The starting design is a nanobody modelled against a Panacea domain-containing protein from Cyanophyceae. It lies across a target helix, with CDR3 reaching the neighbouring loop.

Target: MTTITTVTTASQLADYYIRFANDVGSYLSNHKLQKLLYYAQAWYLAFEDTPLFDEDFEAWVHGPTIPALFYEYKEQFDWKPILKEV

Starting nanobody: QVQLVESGGGLVQAGGSLRLSCAASGSISDYGVFGWYRQAPGKERELVAAILSDGSARYADSVKGRFTISRDNAKNTVYLQMNSLKPEDTAVYYCNFKDLSGYRFYGGYKDYWGKGTPVTVSS

Folding the sequences together gives this model.
Amino acid sequence: MTTITTVTTASQLADYYIRFANDVGSYLSNHKLQKLLYYAQAWYLAFEDTPLFDEDFEAWVHGPTIPALFYEYKEQFDWKPILKEV
Amino acid sequence: QVQLVESGGGLVQAGGSLRLSCAASGSISDYGVFGWYRQAPGKERELVAAILSDGSARYADSVKGRFTISRDNAKNTVYLQMNSLKPEDTAVYYCNFKDLSGYRFYGGYKDYWGKGTPVTVSS
Repeated sequence: MTTITTVTTASQLADYYIRFANDVGSYLSNHKLQKLLYYAQAWYLAFEDTPLFDEDFEAWVHGPTIPALFYEYKEQFDWKPILKEV
Repeated sequence: QVQLVESGGGLVQAGGSLRLSCAASGSISDYGVFGWYRQAPGKERELVAAILSDGSARYADSVKGRFTISRDNAKNTVYLQMNSLKPEDTAVYYCNFKDLSGYRFYGGYKDYWGKGTPVTVSS
């Protein structure tokens, strides 16, 4: 039996995006990941009238950013790709 | 803190066109989604079209190919061009802005609605 408290989390969706990209020989930077999460949340809210995840975006110079996720990948900041080695 | 004012509604014959406008004022974030929703009498409000600040747009299946959403970021105004109108498009059309920047974005928070503009399509 599965108990679901939210649809997903931003962290879980980020992990999915990174693994999918790496599996097809593509790589995501921290900024590109944040943009994909922003689009996912915006479209889900518009169509489903409920958030896809509960994490909030902040208005940073380089675009909408979820701070906890940004710092998780900070050494891959800006132009460097995020790689999941395991 | 955001106010939305719709205009451009009215009576039009089937096959005709209308252009709706939504003027937004106040503290408009670049991180959000504008939407046009509609509600016919006795029906639930439904999404018609939505647009992001970068111009990316998505549509309900019932209006694809007939309606176009656009925005003018300099004027903080969103438009809905409605072509090939049908009687089933008759509804009150509402402008909406969902702000994704901030502390919360559900409940009575950062979900802004206009008062609506009626559209009637006669056969």

Numbering is sequential along each chain, with no antibody scheme. All structures are computed, and every outcome comes from comparing predicted interfaces rather than from measurement.

The binder's Tyr31 and Leu100 flank target Tyr38, while its CDR2 covers target Tyr39, Trp43 and Phe47. Framework residues Tyr37 and Leu47 meet target Ala46. The binder's Lys98 forms a salt bridge with target Asp49, close to the like charge of binder Asp111.

## Variant 1

Predicted binding verdict for R58N/Y103V in the binder: steady. Asn58 rests on target Trp43 and Phe47 as arginine does, suggesting that the charge is dispensable. Position 103 still only brushes target Asp56, and binder Ser56 leaves target Trp43. The starting design remains the incumbent.

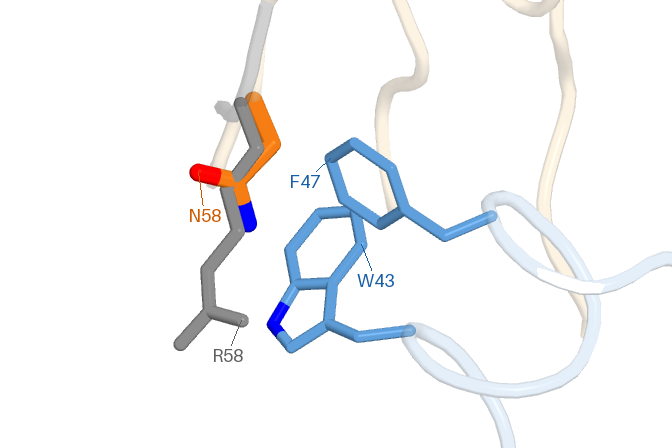
R58N beside target Trp43 and Phe47, with the old side chain gray, the new one orange and target residues blue. Each close-up shows one of several predicted models, with close polar atoms joined by dashes; the discussion ignores those that don't recur across predictions.

## Variant 2

With Y59F/F105Y, the binder is expected to grip the target about the same. Both replacements alter only a hydroxyl at the periphery. Position 59 still grazes target Phe47, and position 105 gives up a faint contact with target Asp56. Neither is kept.

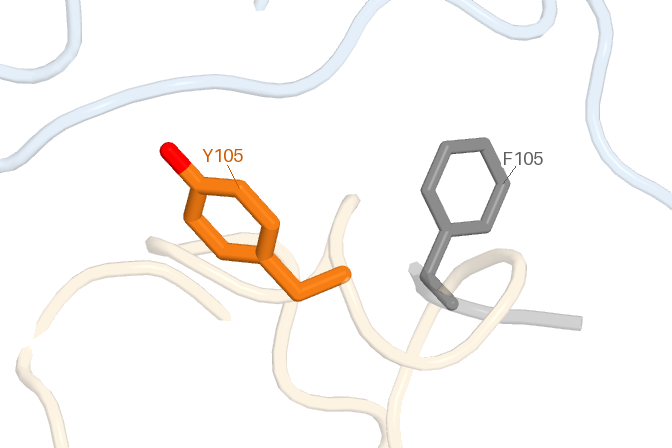
F105Y, with the old binder laid onto the new pose and no target residue near enough to draw.

## Variant 3

Consider D30V/L52E/R58G/G102L. Relative to the incumbent, predicted affinity is sharply lowered. No reliable pose emerges, so explanations are tentative. Glu52 brings charge where leucine lies against target Tyr39 and Trp43, and Gly58 removes the side chain covering target Trp43 and Phe47. Leu102 might also strain a backbone hydrogen bond to target Phe57.

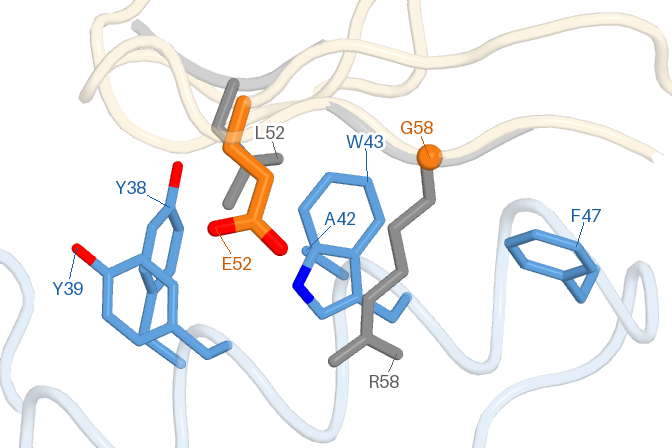
L52E/R58G laid onto the earlier design's pose, near target Tyr38, Tyr39, Ala42, Trp43 and Phe47.

## Variant 4

For D54Y/R58L/Y103R, the computed binding verdict is much worse. The model cannot place this variant with confidence. The binder's Asp54 hydrogen-bonds to target Tyr39, and a bulky ring may not fit in its place, though the other replacements could share the cost.

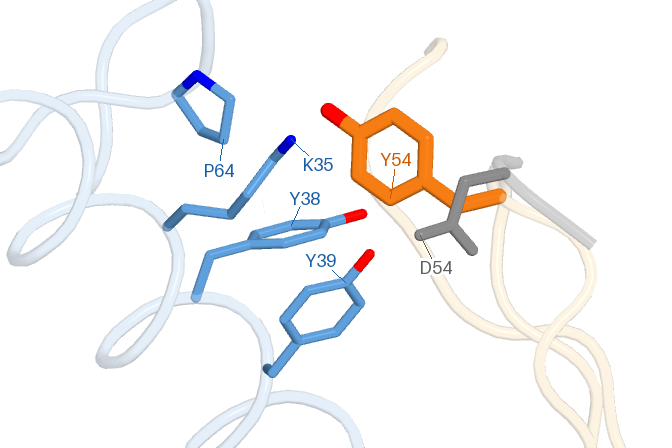
D54Y near target Lys35, Tyr38, Tyr39 and Pro64.

## Variant 5

With K98R/Y103N/F105T, the modelled grip is essentially unchanged, and the incumbent stays. Arg98 preserves the salt bridge to target Asp49 and adds a hydrogen bond to the backbone of target Leu45, while binder Asp111 no longer sits close to that acid. These apparent gains yield no net benefit. Positions 103 and 105 remain marginal.

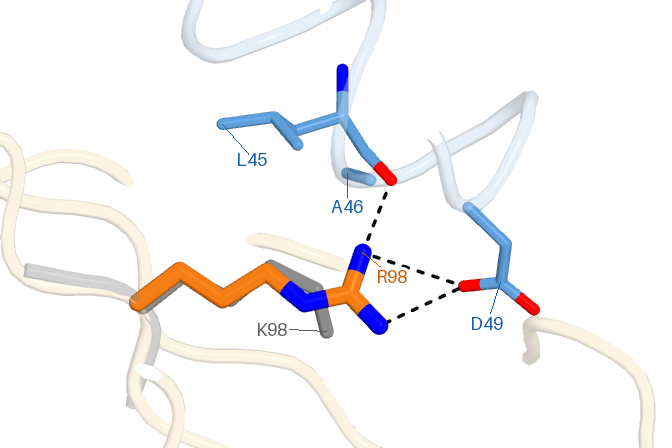
K98R beside target Leu45, Ala46 and Asp49.

## Variant 6

Consider L52Y/L100N/R104Y/F105R. Predicted affinity falls far below the incumbent's, and the pose is uncertain. Tyr52 may crowd target Tyr39 and Trp43, while Asn100 puts a polar amide where leucine covers target Tyr38, Gln41, Ala42 and Leu45. Either could be costly, but neither is tested alone.

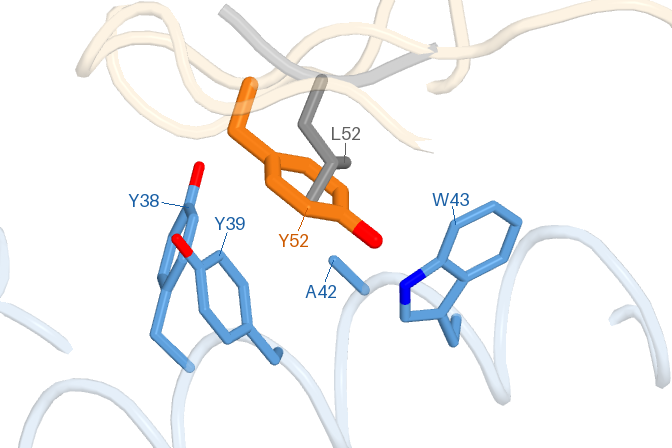
L52Y among target Tyr38, Tyr39, Ala42 and Trp43.

## Variant 7

The predicted verdict on Y31G/A57T/R58L is weaker binding. The binder's Tyr31 lies against target Tyr38, Ala59, Gly63 and Pro64, whereas glycine merely skims target Tyr38 and Pro64. That lost packing is a plausible cause, since positions 57 and 58 keep their contacts, although binder Ser56 also leaves target Trp43.

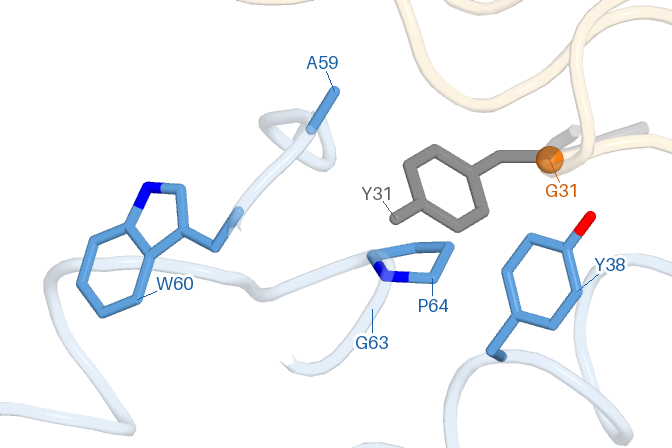
Y31G near target Tyr38, Ala59, Trp60, Gly63 and Pro64.

## Variant 8

With Y31I/S101E, the binder is predicted to grip the target better, and this variant becomes the incumbent. Ile31 retains target Tyr38, Ala59 and Pro64, and trades target Gly63 for Phe57 and Glu58. A compact, branched hydrocarbon seems to suit this niche. Glu101 makes only glancing contacts, but its share cannot be separated.

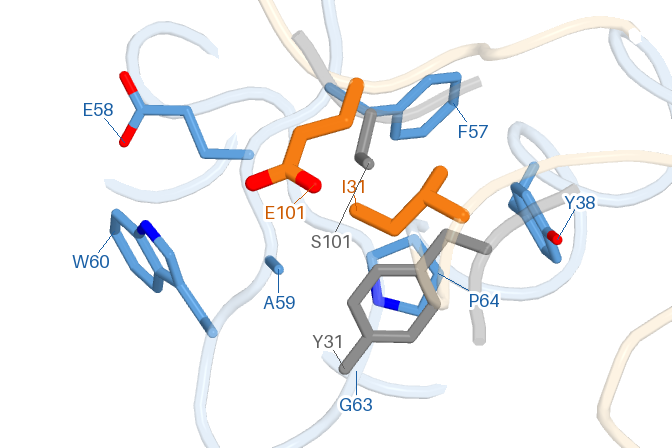
Y31I/S101E with target Tyr38, Phe57, Glu58, Ala59, Trp60, Gly63 and Pro64.

## Variant 9

Consider A50V/S56G/L100Y. Computed affinity drops steeply, and no dependable pose remains. In the incumbent, Ala50 and Ser56 both lean on target Trp43, so valine may crowd that ring while glycine withdraws from it. Tyr100 may be too broad and rigid for leucine's seat on the helix.

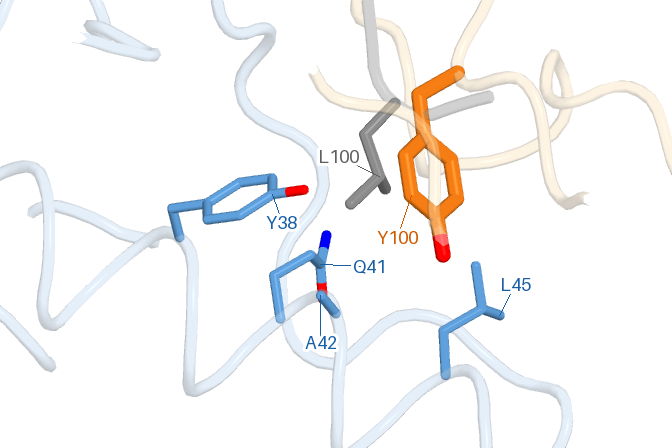
L100Y against target Tyr38, Gln41, Ala42 and Leu45.

## Variant 10

For Y103V/K110Y, the modelled binding verdict is steady, and neither replacement is adopted. Position 103 stays at the fringe of target Asp56, and position 110 has no consistent partner. A backbone hydrogen bond between binder Arg104 and target Asp56 disappears without evident net cost.

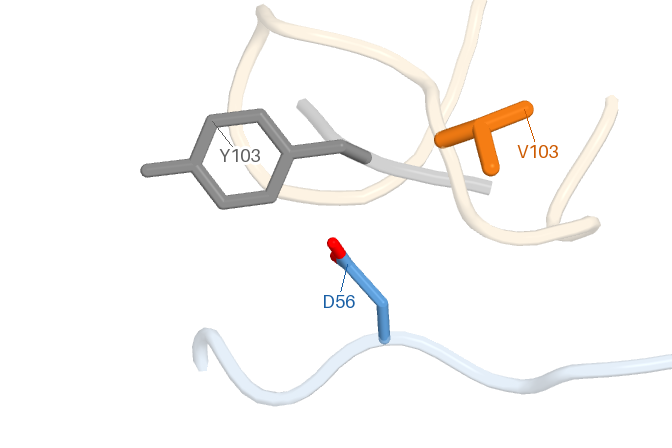
Y103V beside target Asp56.

## Variant 11

With I31F/L52I/R58M/R104N, the expected grip is far weaker. The pose is too uncertain to read. Asn104 cannot keep the salt bridge that arginine makes to target Asp54 in the incumbent, and Ile52 shifts the branching against target Tyr39, Ala42 and Trp43. Ring size alone is a doubtful objection to Phe31, because tyrosine fits there in the starting design.

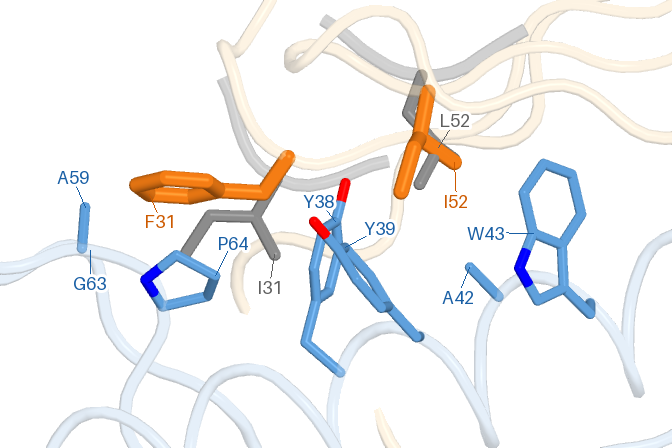
I31F/L52I with target Tyr38, Tyr39, Ala42, Trp43, Ala59, Gly63 and Pro64.

## Variant 12

Consider I31N/I51Y. Predicted affinity is greatly lowered. Of isoleucine's partners, Asn31 keeps only target Pro64, suggesting that a small polar group serves this niche poorly. Tyr51 loses a light touch on target Trp43, and binder Tyr109 comes away from target Leu45.

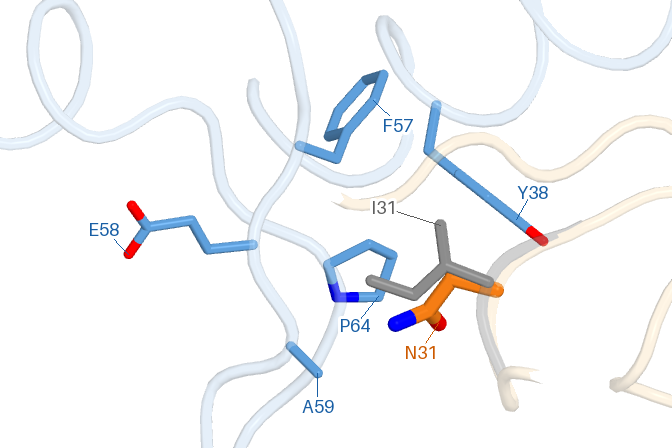
I31N near target Tyr38, Phe57, Glu58, Ala59 and Pro64.

## Variant 13

The computed verdict on D54Y/Y103P/D111N is poorer binding. The binder's Tyr54 forfeits the hydrogen bond to target Tyr39 and just grazes target Tyr38, while Pro103 may constrain CDR3. Asn111 removes the like charge beside target Asp49, but any relief is apparently outweighed.

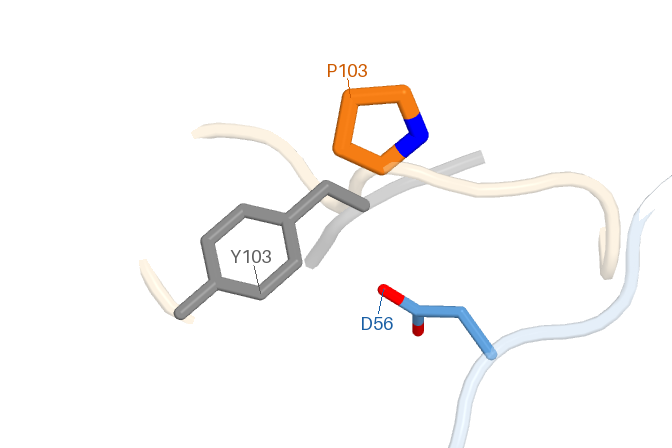
Y103P beside target Asp56.

## Variant 14

With R58N/L100M/K110Y/D111K, the modelled grip tightens, and this variant becomes the incumbent. Lys111 turns a repulsion into a salt bridge with target Asp49. Flexible Met100 keeps leucine's helix contacts and also reaches target Phe57. These are the likelier contributors, since Asn58 keeps arginine's partners, Tyr110 finds no stable one, and both appear earlier in variants with unchanged outcomes.

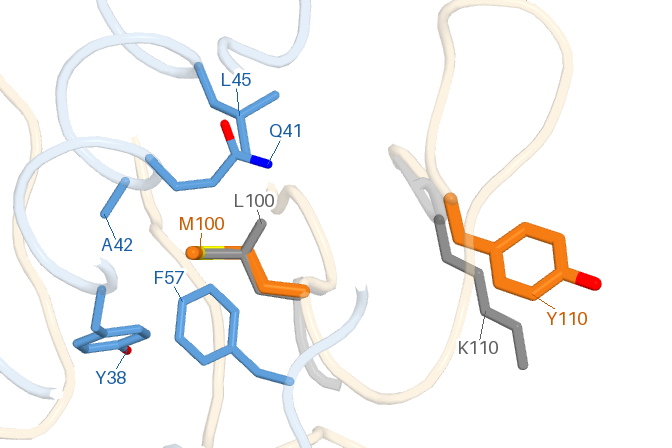
L100M/K110Y with target Tyr38, Gln41, Ala42, Leu45 and Phe57.

## Variant 15

Consider S56P/Y103V/R104K. Predicted affinity is raised, and all are carried forward in a new incumbent. Val103 now nestles against target Pro51 and Asp54. Lys104 gives up arginine's salt bridge to target Asp56 but makes backbone hydrogen bonds with target Asp54 and Asp56. Pro56 stays on target Trp43 and may stiffen CDR2.

Elsewhere, binder Asp54 gains a hydrogen bond to target Tyr38 and binder Val33 meets target Ala42, while binder Ala50 leaves target Trp43. Y103V accompanies no gain in earlier variants, so any benefit from it probably depends on its neighbours.

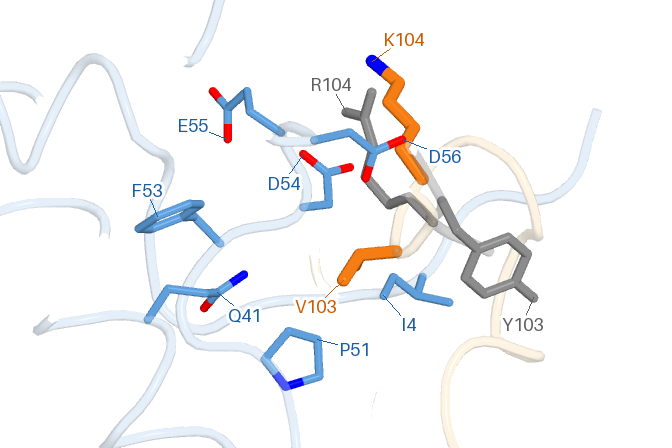
Y103V/R104K with target Ile4, Gln41, Pro51, Phe53, Asp54, Glu55 and Asp56.

## Variant 16

For I31E/L52V/G107S, the predicted binding verdict is much worse. Glu31 hydrogen-bonds to target Tyr38 but loses target Phe57 and Glu58, and the shorter Val52 no longer reaches target Tyr38 or Ala42. Binder Ser53 takes over from binder Asp54 in bonding to target Tyr38, and Val103 leaves target Pro51. New hydrogen bonds seem not to repay the lost packing.

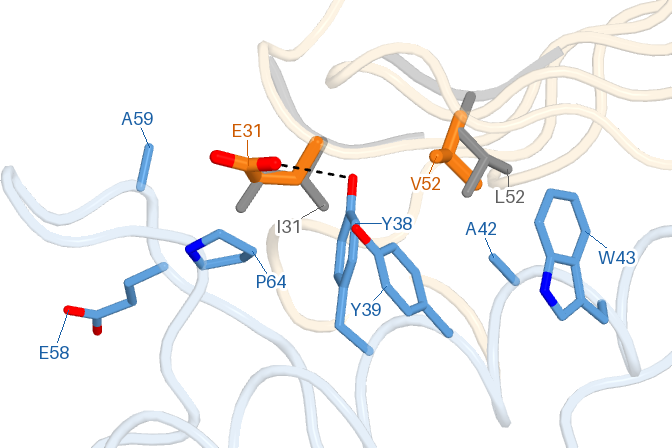
I31E/L52V with target Tyr38, Tyr39, Ala42, Trp43, Glu58, Ala59 and Pro64.

## Variant 17

With V33I/K98Y, the binder is expected to grip the target far less well. Tyr98 hydrogen-bonds to target Asp49 but loses the salt bridge and the bond to the backbone of target Leu45. Ile33 adds contact with target Trp43, yet binder Asp54 leaves target Tyr38 and binder Val103 leaves target Pro51. Lost charge pairing and crowding are both plausible causes.

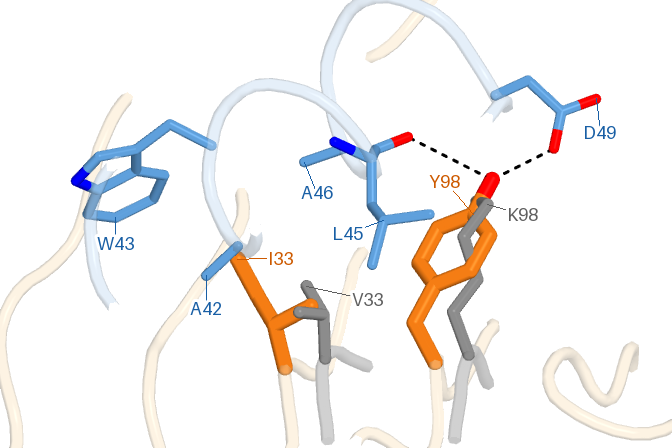
V33I/K98Y with target Ala42, Trp43, Leu45, Ala46 and Asp49.

## The resulting design

The best design is variant 15, carrying Y31I/S56P/R58N/L100M/S101E/Y103V/R104K/K110Y/D111K. Its interface is confidently modelled, and it is predicted to bind far better than the starting design.

Final nanobody: QVQLVESGGGLVQAGGSLRLSCAASGSISDIGVFGWYRQAPGKERELVAAILSDGPANYADSVKGRFTISRDNAKNTVYLQMNSLKPEDTAVYYCNFKDMEGVKFYGGYYKYWGKGTPVTVSS

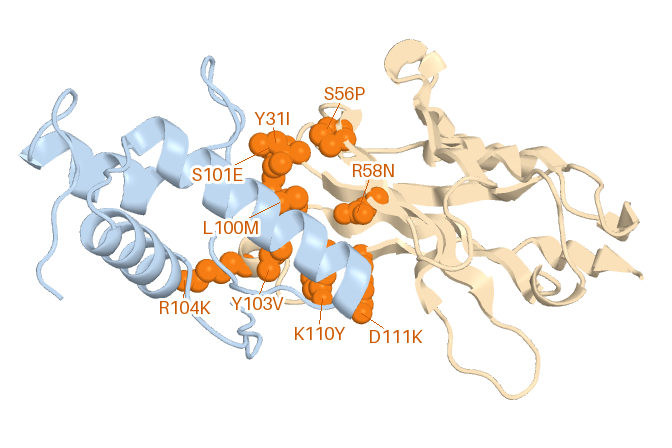
The final complex, with the target pale blue, the binder pale orange and side chains that differ from the start as orange spheres.

The predictions favor close nonpolar packing on the target helix from Tyr38 to Phe47. In the binder, this means isoleucine at 31, leucine at 52 and methionine at 100, with Pro56 and Asn58 over target Trp43 and framework Tyr37 and Leu47 retained. Binder Asp54 supplies hydrogen bonds to target Tyr38 and Tyr39. Target Asp49 is best met by positive side chains at binder positions 98 and 111, and the target loop from Asp54 to Phe57 largely by CDR3 backbone hydrogen bonds.

The predictions disfavor glycine or polar side chains at binder position 31, every tested departure from Leu52, asparagine at 100, and tyrosine at 54, 98 or 100. Because replacements always arrive in groups, these preferences remain inferences about individual positions.